# Reading a nanobody interface on Pcc1, substitution by substitution

A phenylalanine stood on a helix of the target, the transcription factor Pcc1 from Galdieria, beside a tryptophan on a largely helical, hydrophobic surface. The binder set against it was a 119-residue nanobody. All structures and binding outcomes here were computed, and none was measured.

Target sequence: MESESSTWPCYEEHWVPFASPDLALVALKSIQADPELRPNQVKRILSVQDNSLHVQLYAKDERALRMALQSLQQMIYVVQTAITWFSTDYWKTAA

Starting nanobody: QVQLVESGGGLVQPGGSLRLSCAASGSKSPYTIFGWYRQAPGEQRESVASMLVDMARHYADSVKGRFTISRDNAKNTVALQMNSLKPEDTAVYYCHALTMAHQSHAMYWGQGTQVTVSS

In silico complex, binder last:
Amino acid sequence: MESESSTWPCYEEHWVPFASPDLALVALKSIQADPELRPNQVKRILSVQDNSLHVQLYAKDERALRMALQSLQQMIYVVQTAITWFSTDYWKTAA
Amino acid sequence: QVQLVESGGGLVQPGGSLRLSCAASGSKSPYTIFGWYRQAPGEQRESVASMLVDMARHYADSVKGRFTISRDNAKNTVALQMNSLKPEDTAVYYCHALTMAHQSHAMYWGQGTQVTVSS
């Protein structure tokens, strides 16, 4: 949905490196499947560029931007952990 | 809250085929990791096949070339196609998922479906 009357004055972009473009794509697909909790305060746009996840964050104010970045960092940590677990079939942790 | 429901188990003759399915209910977020595990009576639970989103797949050596894990994003389901079944494939098969939920992760197990390979 395009922004109509609202403004997105706060903006950051980040590139998060992965070992390969395929792993960056795993991160994109996993994080995009989890919808934004506050869509009227934060908008995030994800794409893959080479081996990096490119992240664009738009927010209504600096507090919302900082909270969105912290949430994104937690999601990236989860994806990186999942990639590691996948390589080992770590069923004991899953149980 | 995600609930995993397996289906497709049953009795089949050696050399036959079965297709297991696992449906996730209550989640908008599909799986970051999805896997099939099995446990025969008196044995430890073992990994059979796993999938990272819809991209990379791993298989136990004992099932390579015979079993195929796949997913249907439209139905939010994953499947295990089991061909050339052998008596040693007899077990309860469980689906397992690691999902992204509420900007964290969660792990789930199904209740299991029996596969019996016998003449």
């Amino acid at each position: 949905m395009e922004s109509e009357s609202s403004t997105w004055p706060c903006y950051e972009e980040h590139w998060v490196p992965f070992a390969s473009p395929d792993l960056a794509l795993v991160a994109l697909k996993s994080i995009q499947a989890d919808p934004e909790l506050r869509p009227n305060q934060v908008k995030r746009i994800l794409s893959v560029q080479d081996n990096s996840l490119h992240v664009q964050l738009y927010a209504k104010d600096e507090r919302a931007l900082r909270m969105a970045l912290q949430s994104l960092q937690q999601m990236i940590y989860v994806v990186q952990t999942a990639i590691t677990w996948f390589s080992t079939d770590y069923w004991k942790t899953a149980a | 809250q995600v609930q995993l429901v397996e289906s497709g188990g049953g009795l089949v003759q050696p050399g036959g085929s079965l297709r297991l399915s696992c449906a996730a209910s209550g989640s908008k977020s599909p799986y970051t990791i999805f896997g099939w595990y099995r446990q025969a009576p008196g044995e430890q639970r073992e990994s059979v096949a796993s999938m990272l989103v819809d991209m990379a797949r791993h298989y136990a050596d004992s099932v390579k070339g015979r079993f195929t894990i796949s997913r249907d994003n439209a139905k939010n389901t994953v499947a295990l196609q089991m061909n050339s079944l052998k008596p040693e494939d007899t077990a309860v098969y469980y689906c397992h998922a690691l999902t992204m939920a509420h900007q964290s992760h969660a792990m789930y197990w199904g209740q299991g479906t029996q596969v019996t390979v016998s003449s």

Numbering ran sequentially along each chain rather than by an antibody scheme. In the starting model, that phenylalanine, target F86, was surrounded by binder I33, S50, L52, A56 and H58. Every substitution below was made in the binder, and each mutant was compared with the baseline, the best design up to that point.

## S50H, D54N and S104L

With S50H, D54N and S104L together, predicted affinity fell sharply, and no reliable pose emerged. Binder S50 had rested against target F86, D54 had formed a salt bridge with target K29, and S104 had only grazed target V78. Asparagine removed the charge needed for that bridge, and histidine may have crowded F86, but the effects could not be separated.

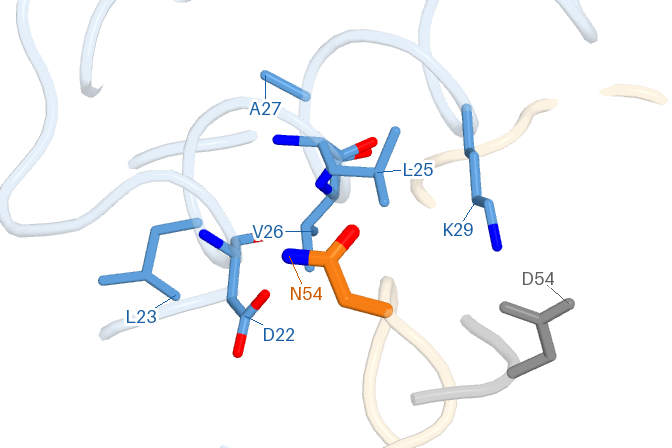
D54N overlaid on the baseline pose near target V26 and K29, with the old side chain gray, the new one orange and target residues blue. Here and below, any dashes link polar atoms that lie close in one sampled model; the description keeps to bonds found in a majority of the models.

## V53I

V53I lowered predicted affinity. In CDR2, valine had touched target V26, and isoleucine reached K29 as well. The extra contact brought no benefit, perhaps because the longer branch fitted awkwardly next to the lysine that paired with binder D54.

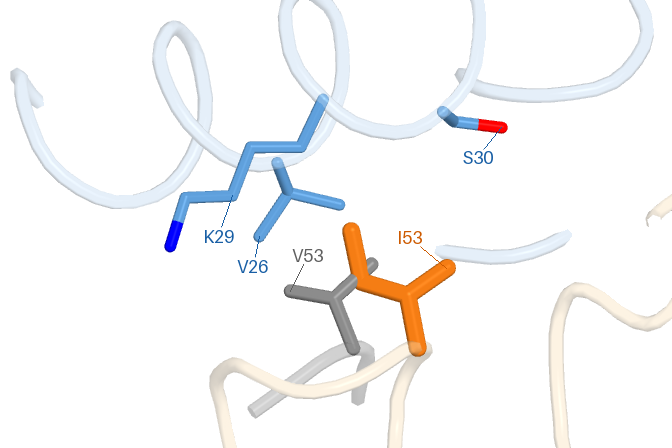
V53I beside target V26, K29 and S30.

## T32P and D54R

Combining T32P with D54R caused a large fall in predicted affinity and left the pose uncertain. Proline lacked the hydroxyl of binder T32, which had hydrogen-bonded to target S30. Arginine replaced the acidic partner of target K29 with a like charge. Either change could have been responsible.

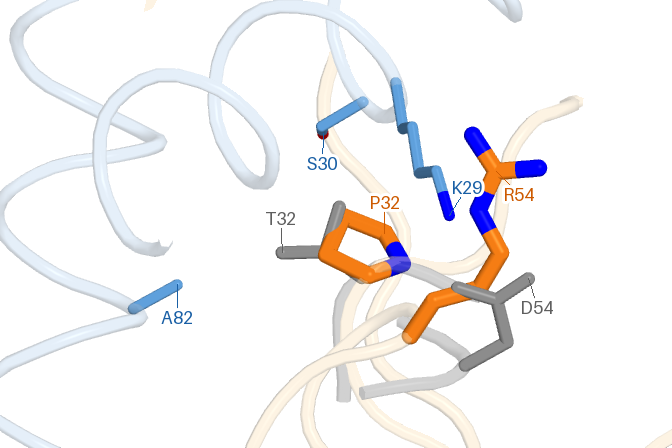
T32P and D54R overlaid on the baseline pose, with target K29, S30 and A82.

## P30L and H58L

The P30L and H58L mutant fell far below the baseline in predicted affinity, without a dependable pose. Binder P30 had lain against target A33, and H58 against target F86. Losing proline may have loosened CDR1, while leucine offered neither the flat ring nor the polar groups of histidine. Neither explanation was tested alone.

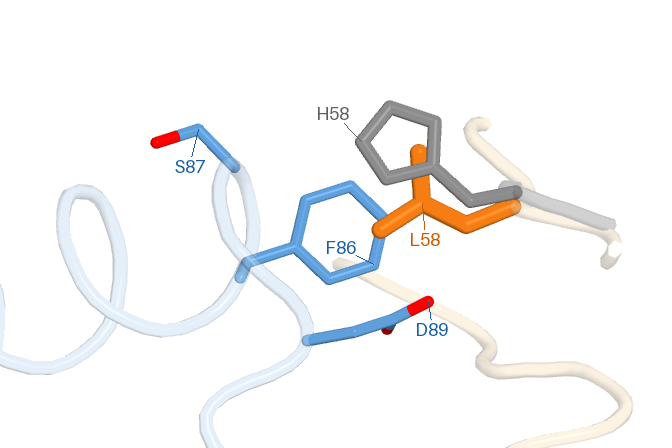
H58L overlaid on the baseline pose, near target F86, S87 and D89.

## L52E

After L52E, predicted affinity dropped steeply and the binder could not be placed with confidence. The CDR2 leucine had bridged target V26 and F86. A carboxylate between these nonpolar groups would have to shed water without gaining a charged partner, a likely reason for the loss.

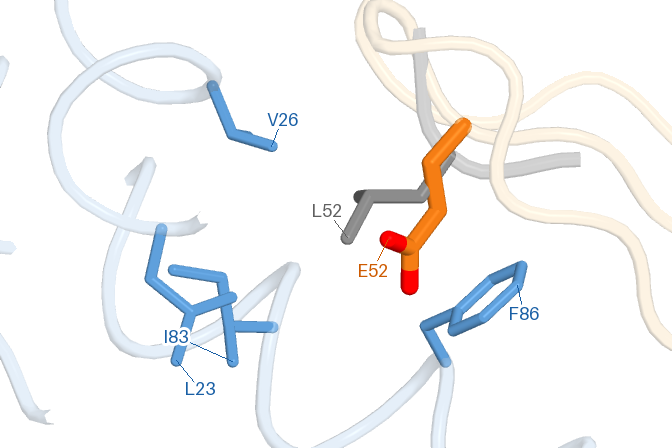
L52E overlaid on the baseline pose, among target L23, V26, I83 and F86.

## S29T, A56S and M100L

S29T, A56S and M100L jointly sent predicted affinity far down, with no trustworthy pose. Binder S29 had made no lasting contact, A56 had touched target F86, and M100 had stretched across target D34, M75, V78 and V79. A hydroxyl beside F86 or the shorter reach of leucine might have hurt, though the cause remained open.

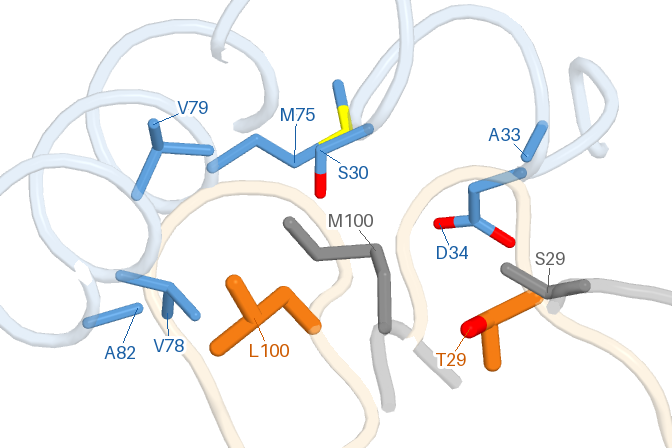
M100L and S29T overlaid on the baseline pose, with target S30, D34, M75, V78 and V79.

## S29P and I33L

With S29P and I33L in CDR1, predicted affinity rose. Binder I33 had contacted target A82 and F86, and leucine added W85 and W91. Binder T32 and L52 also gained contact with target A82, and L98 with target T81. Leucine branches farther from the backbone, which may have suited this aromatic patch. P29, like the serine, had no steady target contact, but it could have stiffened the loop. Both substitutions entered the baseline.

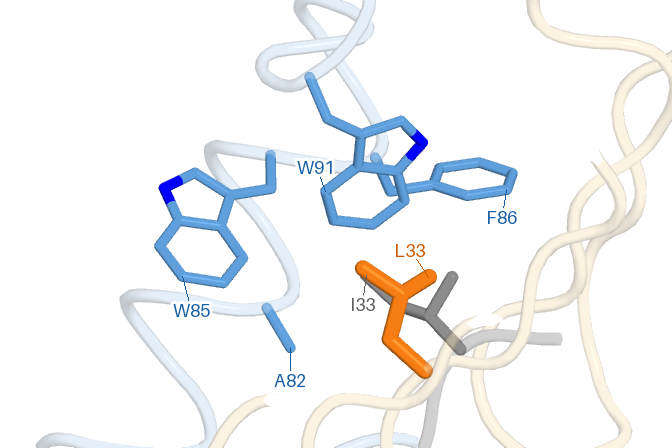
I33L among target A82, W85, F86 and W91.

## L98G

L98G produced a steep fall in predicted affinity, and the pose became unreliable. In CDR3, leucine had covered target T81, A82 and W85. Glycine probably left that surface unfilled and made the loop more flexible.

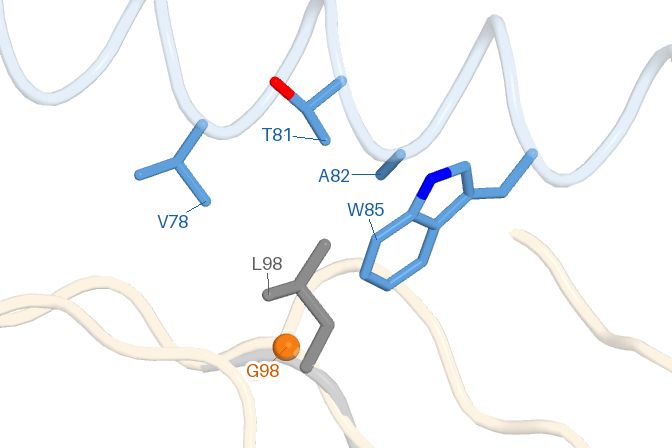
L98G near target V78, T81, A82 and W85.

## R57Y and H105W

R57Y and H105W left predicted affinity about level. Both side chains at binder position 57 merely brushed target F86. H105 had no steady contact in this baseline, whereas tryptophan met target Y77, V78 and W85. Binder Y37 gained a hydrogen bond to the backbone of target W91, but binder T32 lost target A82 and L98 lost target T81. Gains and losses may have cancelled, and the baseline was kept.

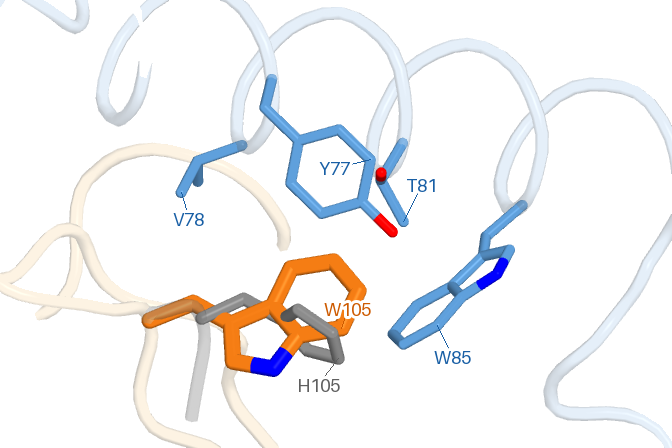
H105W beside target Y77, V78, T81 and W85.

## H58R

H58R raised predicted affinity. Histidine had simply leaned on target F86. Arginine retained that contact, hydrogen-bonded to the backbone of target F86 and S87, and formed a salt bridge with target D89. Its length and positive charge apparently suited the end of this helix, where backbone carbonyls and an acid offered partners. This mutant became the baseline.

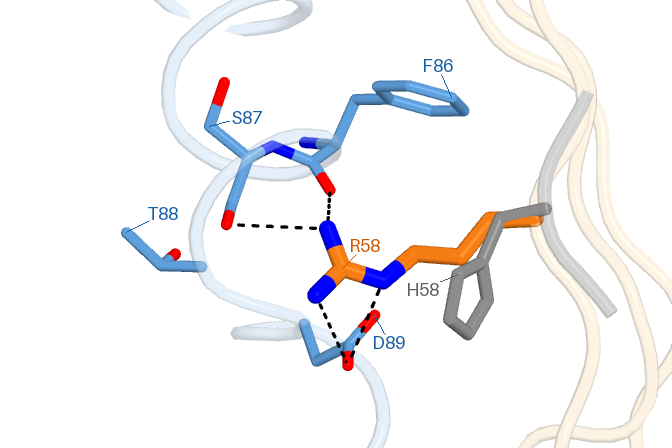
H58R with target F86, S87, T88 and D89.

## F34V, M100F and M107E

For the mutant carrying F34V, M100F and M107E, predicted affinity rose. Binder M100 had been touching target S30, I31, D34, M75 and V78, and phenylalanine covered these plus V79, plausibly filling the space between the helices better. Binder E107 lay against target W85 as methionine had, while position 34 had no steady contact before or after. Elsewhere, binder T32 gained target V79, H96 gained W85, and A106 gained V78. No single substitution could be credited, and all three were carried forward.

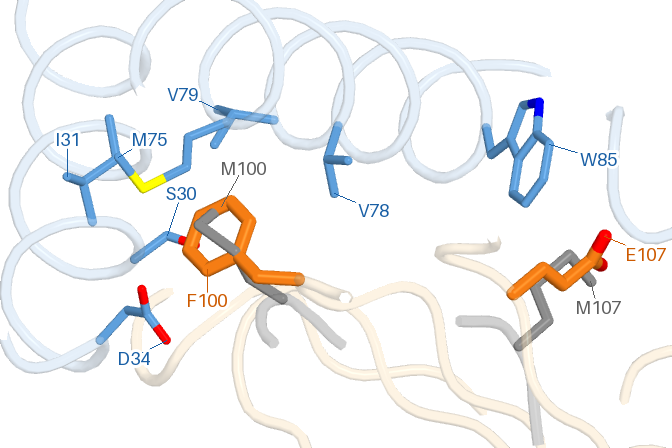
M100F and M107E, with target I31, D34, M75, V78, V79 and W85.

## L98V

Shortening the side chain with L98V made predicted affinity fall. Leucine had spanned target V78, T81, A82 and W85, but valine held only W85. Binder P30 and T32 picked up contacts, while Y31 and V53 lost some. Together with the glycine result, this suggested that the position needed reach as well as hydrophobicity.

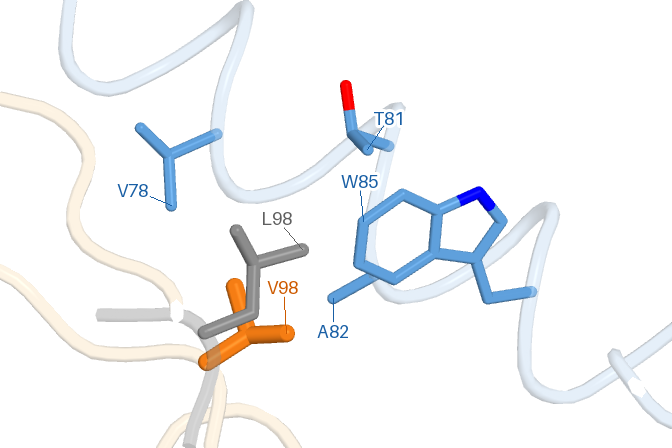
L98V near target V78, T81, A82 and W85.

## L52W, R58V and F100N

When L52W, R58V and F100N were combined, predicted affinity plunged and no convincing pose remained. Tryptophan may have been too large for the space binder L52 occupied among target V26, A82 and F86. Valine could not reproduce the backbone hydrogen bond or salt bridge of R58, and asparagine put a small polar group where F100 had covered target I31, M75, V78 and V79. Their separate costs were unknown.

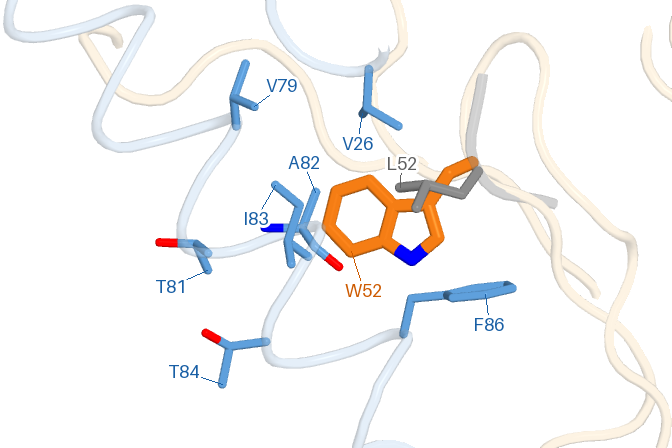
L52W overlaid on the baseline pose, among target V26, A82, I83 and F86.

## V53I

On the current baseline, V53I again lowered predicted affinity. Valine had touched target V26 and S30, and isoleucine exchanged S30 for K29. Binder T32 gained target A82 but lost its packing against S30, while Y31 lost target A33 and A106 lost V78. The fall on both backgrounds suggested little tolerance for extra bulk here.

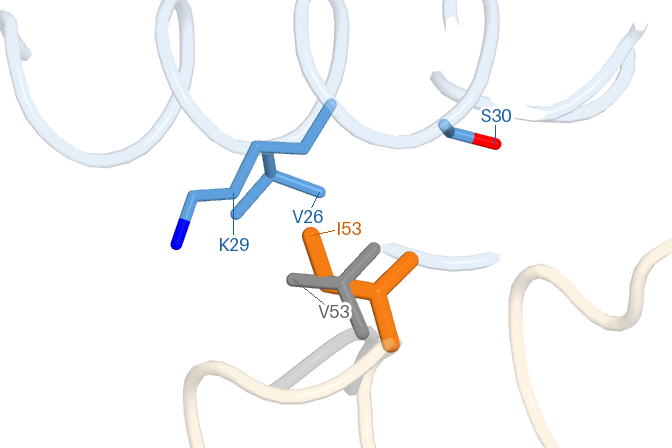
V53I with target V26, K29 and S30.

## T32Y, M55F and H102Y

Introducing T32Y, M55F and H102Y cut predicted affinity heavily, leaving the binding position unclear. Binder T32 had hydrogen-bonded to target S30 and touched V79, M55 had lain along target D22, L25, V26 and K29, and H102 had no stable contact. Rigid rings may have fitted poorly in place of the compact threonine or flexible methionine, but none was tested alone.

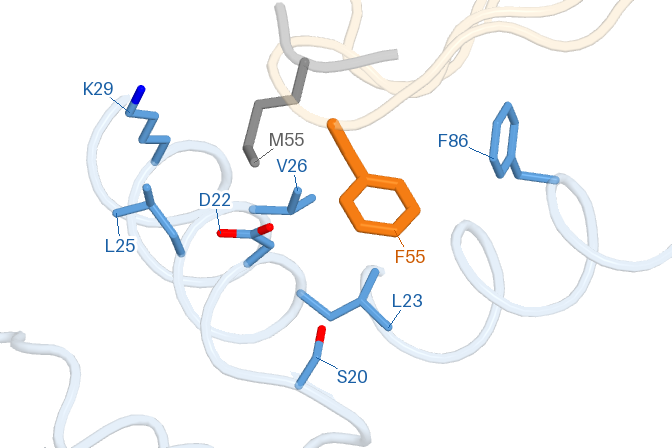
M55F overlaid on the baseline pose, near target D22, L25, V26 and K29.

## R57W

Predicted affinity was essentially unchanged by R57W. Like arginine and tyrosine at this binder position, tryptophan only skimmed target F86, so its large ring probably had little to bury. The baseline stood.

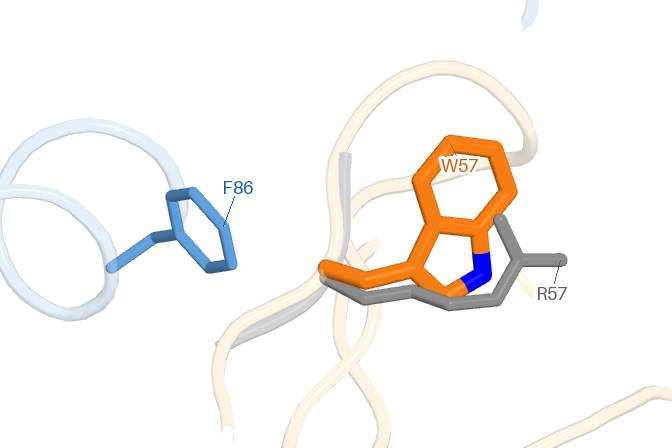
R57W near target F86.

## What this target wants from a binder

The best design carried S29P, I33L, F34V, H58R, M100F and M107E. Its predicted affinity was far above that of the starting nanobody, and its interface was modelled with confidence.

Final nanobody: QVQLVESGGGLVQPGGSLRLSCAASGSKPPYTLVGWYRQAPGEQRESVASMLVDMARRYADSVKGRFTISRDNAKNTVALQMNSLKPEDTAVYYCHALTFAHQSHAEYWGQGTQVTVSS

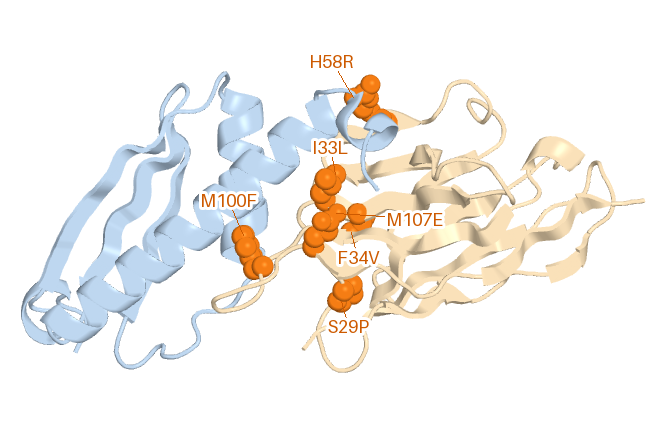
The final complex, with the target pale blue, the binder pale orange and side chains that differ from the start as orange spheres.

The predictions favored a closely fitted hydrophobic core: binder L52 between target V26 and F86, and L98 along target V78, T81, A82 and W85. They also favored designs with binder L33 against target A82, W85 and F86, and F100 over target I31, M75, V78 and V79, although each arrived with other substitutions.

Around this core, the clearest preference was for binder R58, long and positive, facing the target F86 backbone and D89. The favored designs also kept an acidic D54 opposite target K29, a small hydrogen-bonding T32 at target S30, and a flexible M55 along target D22, L25 and V26. These were changed only in combinations, so the evidence for them was weaker.

The predictions argued against an acid at binder position 52, a shorter side chain at 98, and isoleucine in place of V53. Aromatic rings at 57, alone or paired with tryptophan at 105, offered no clear gain.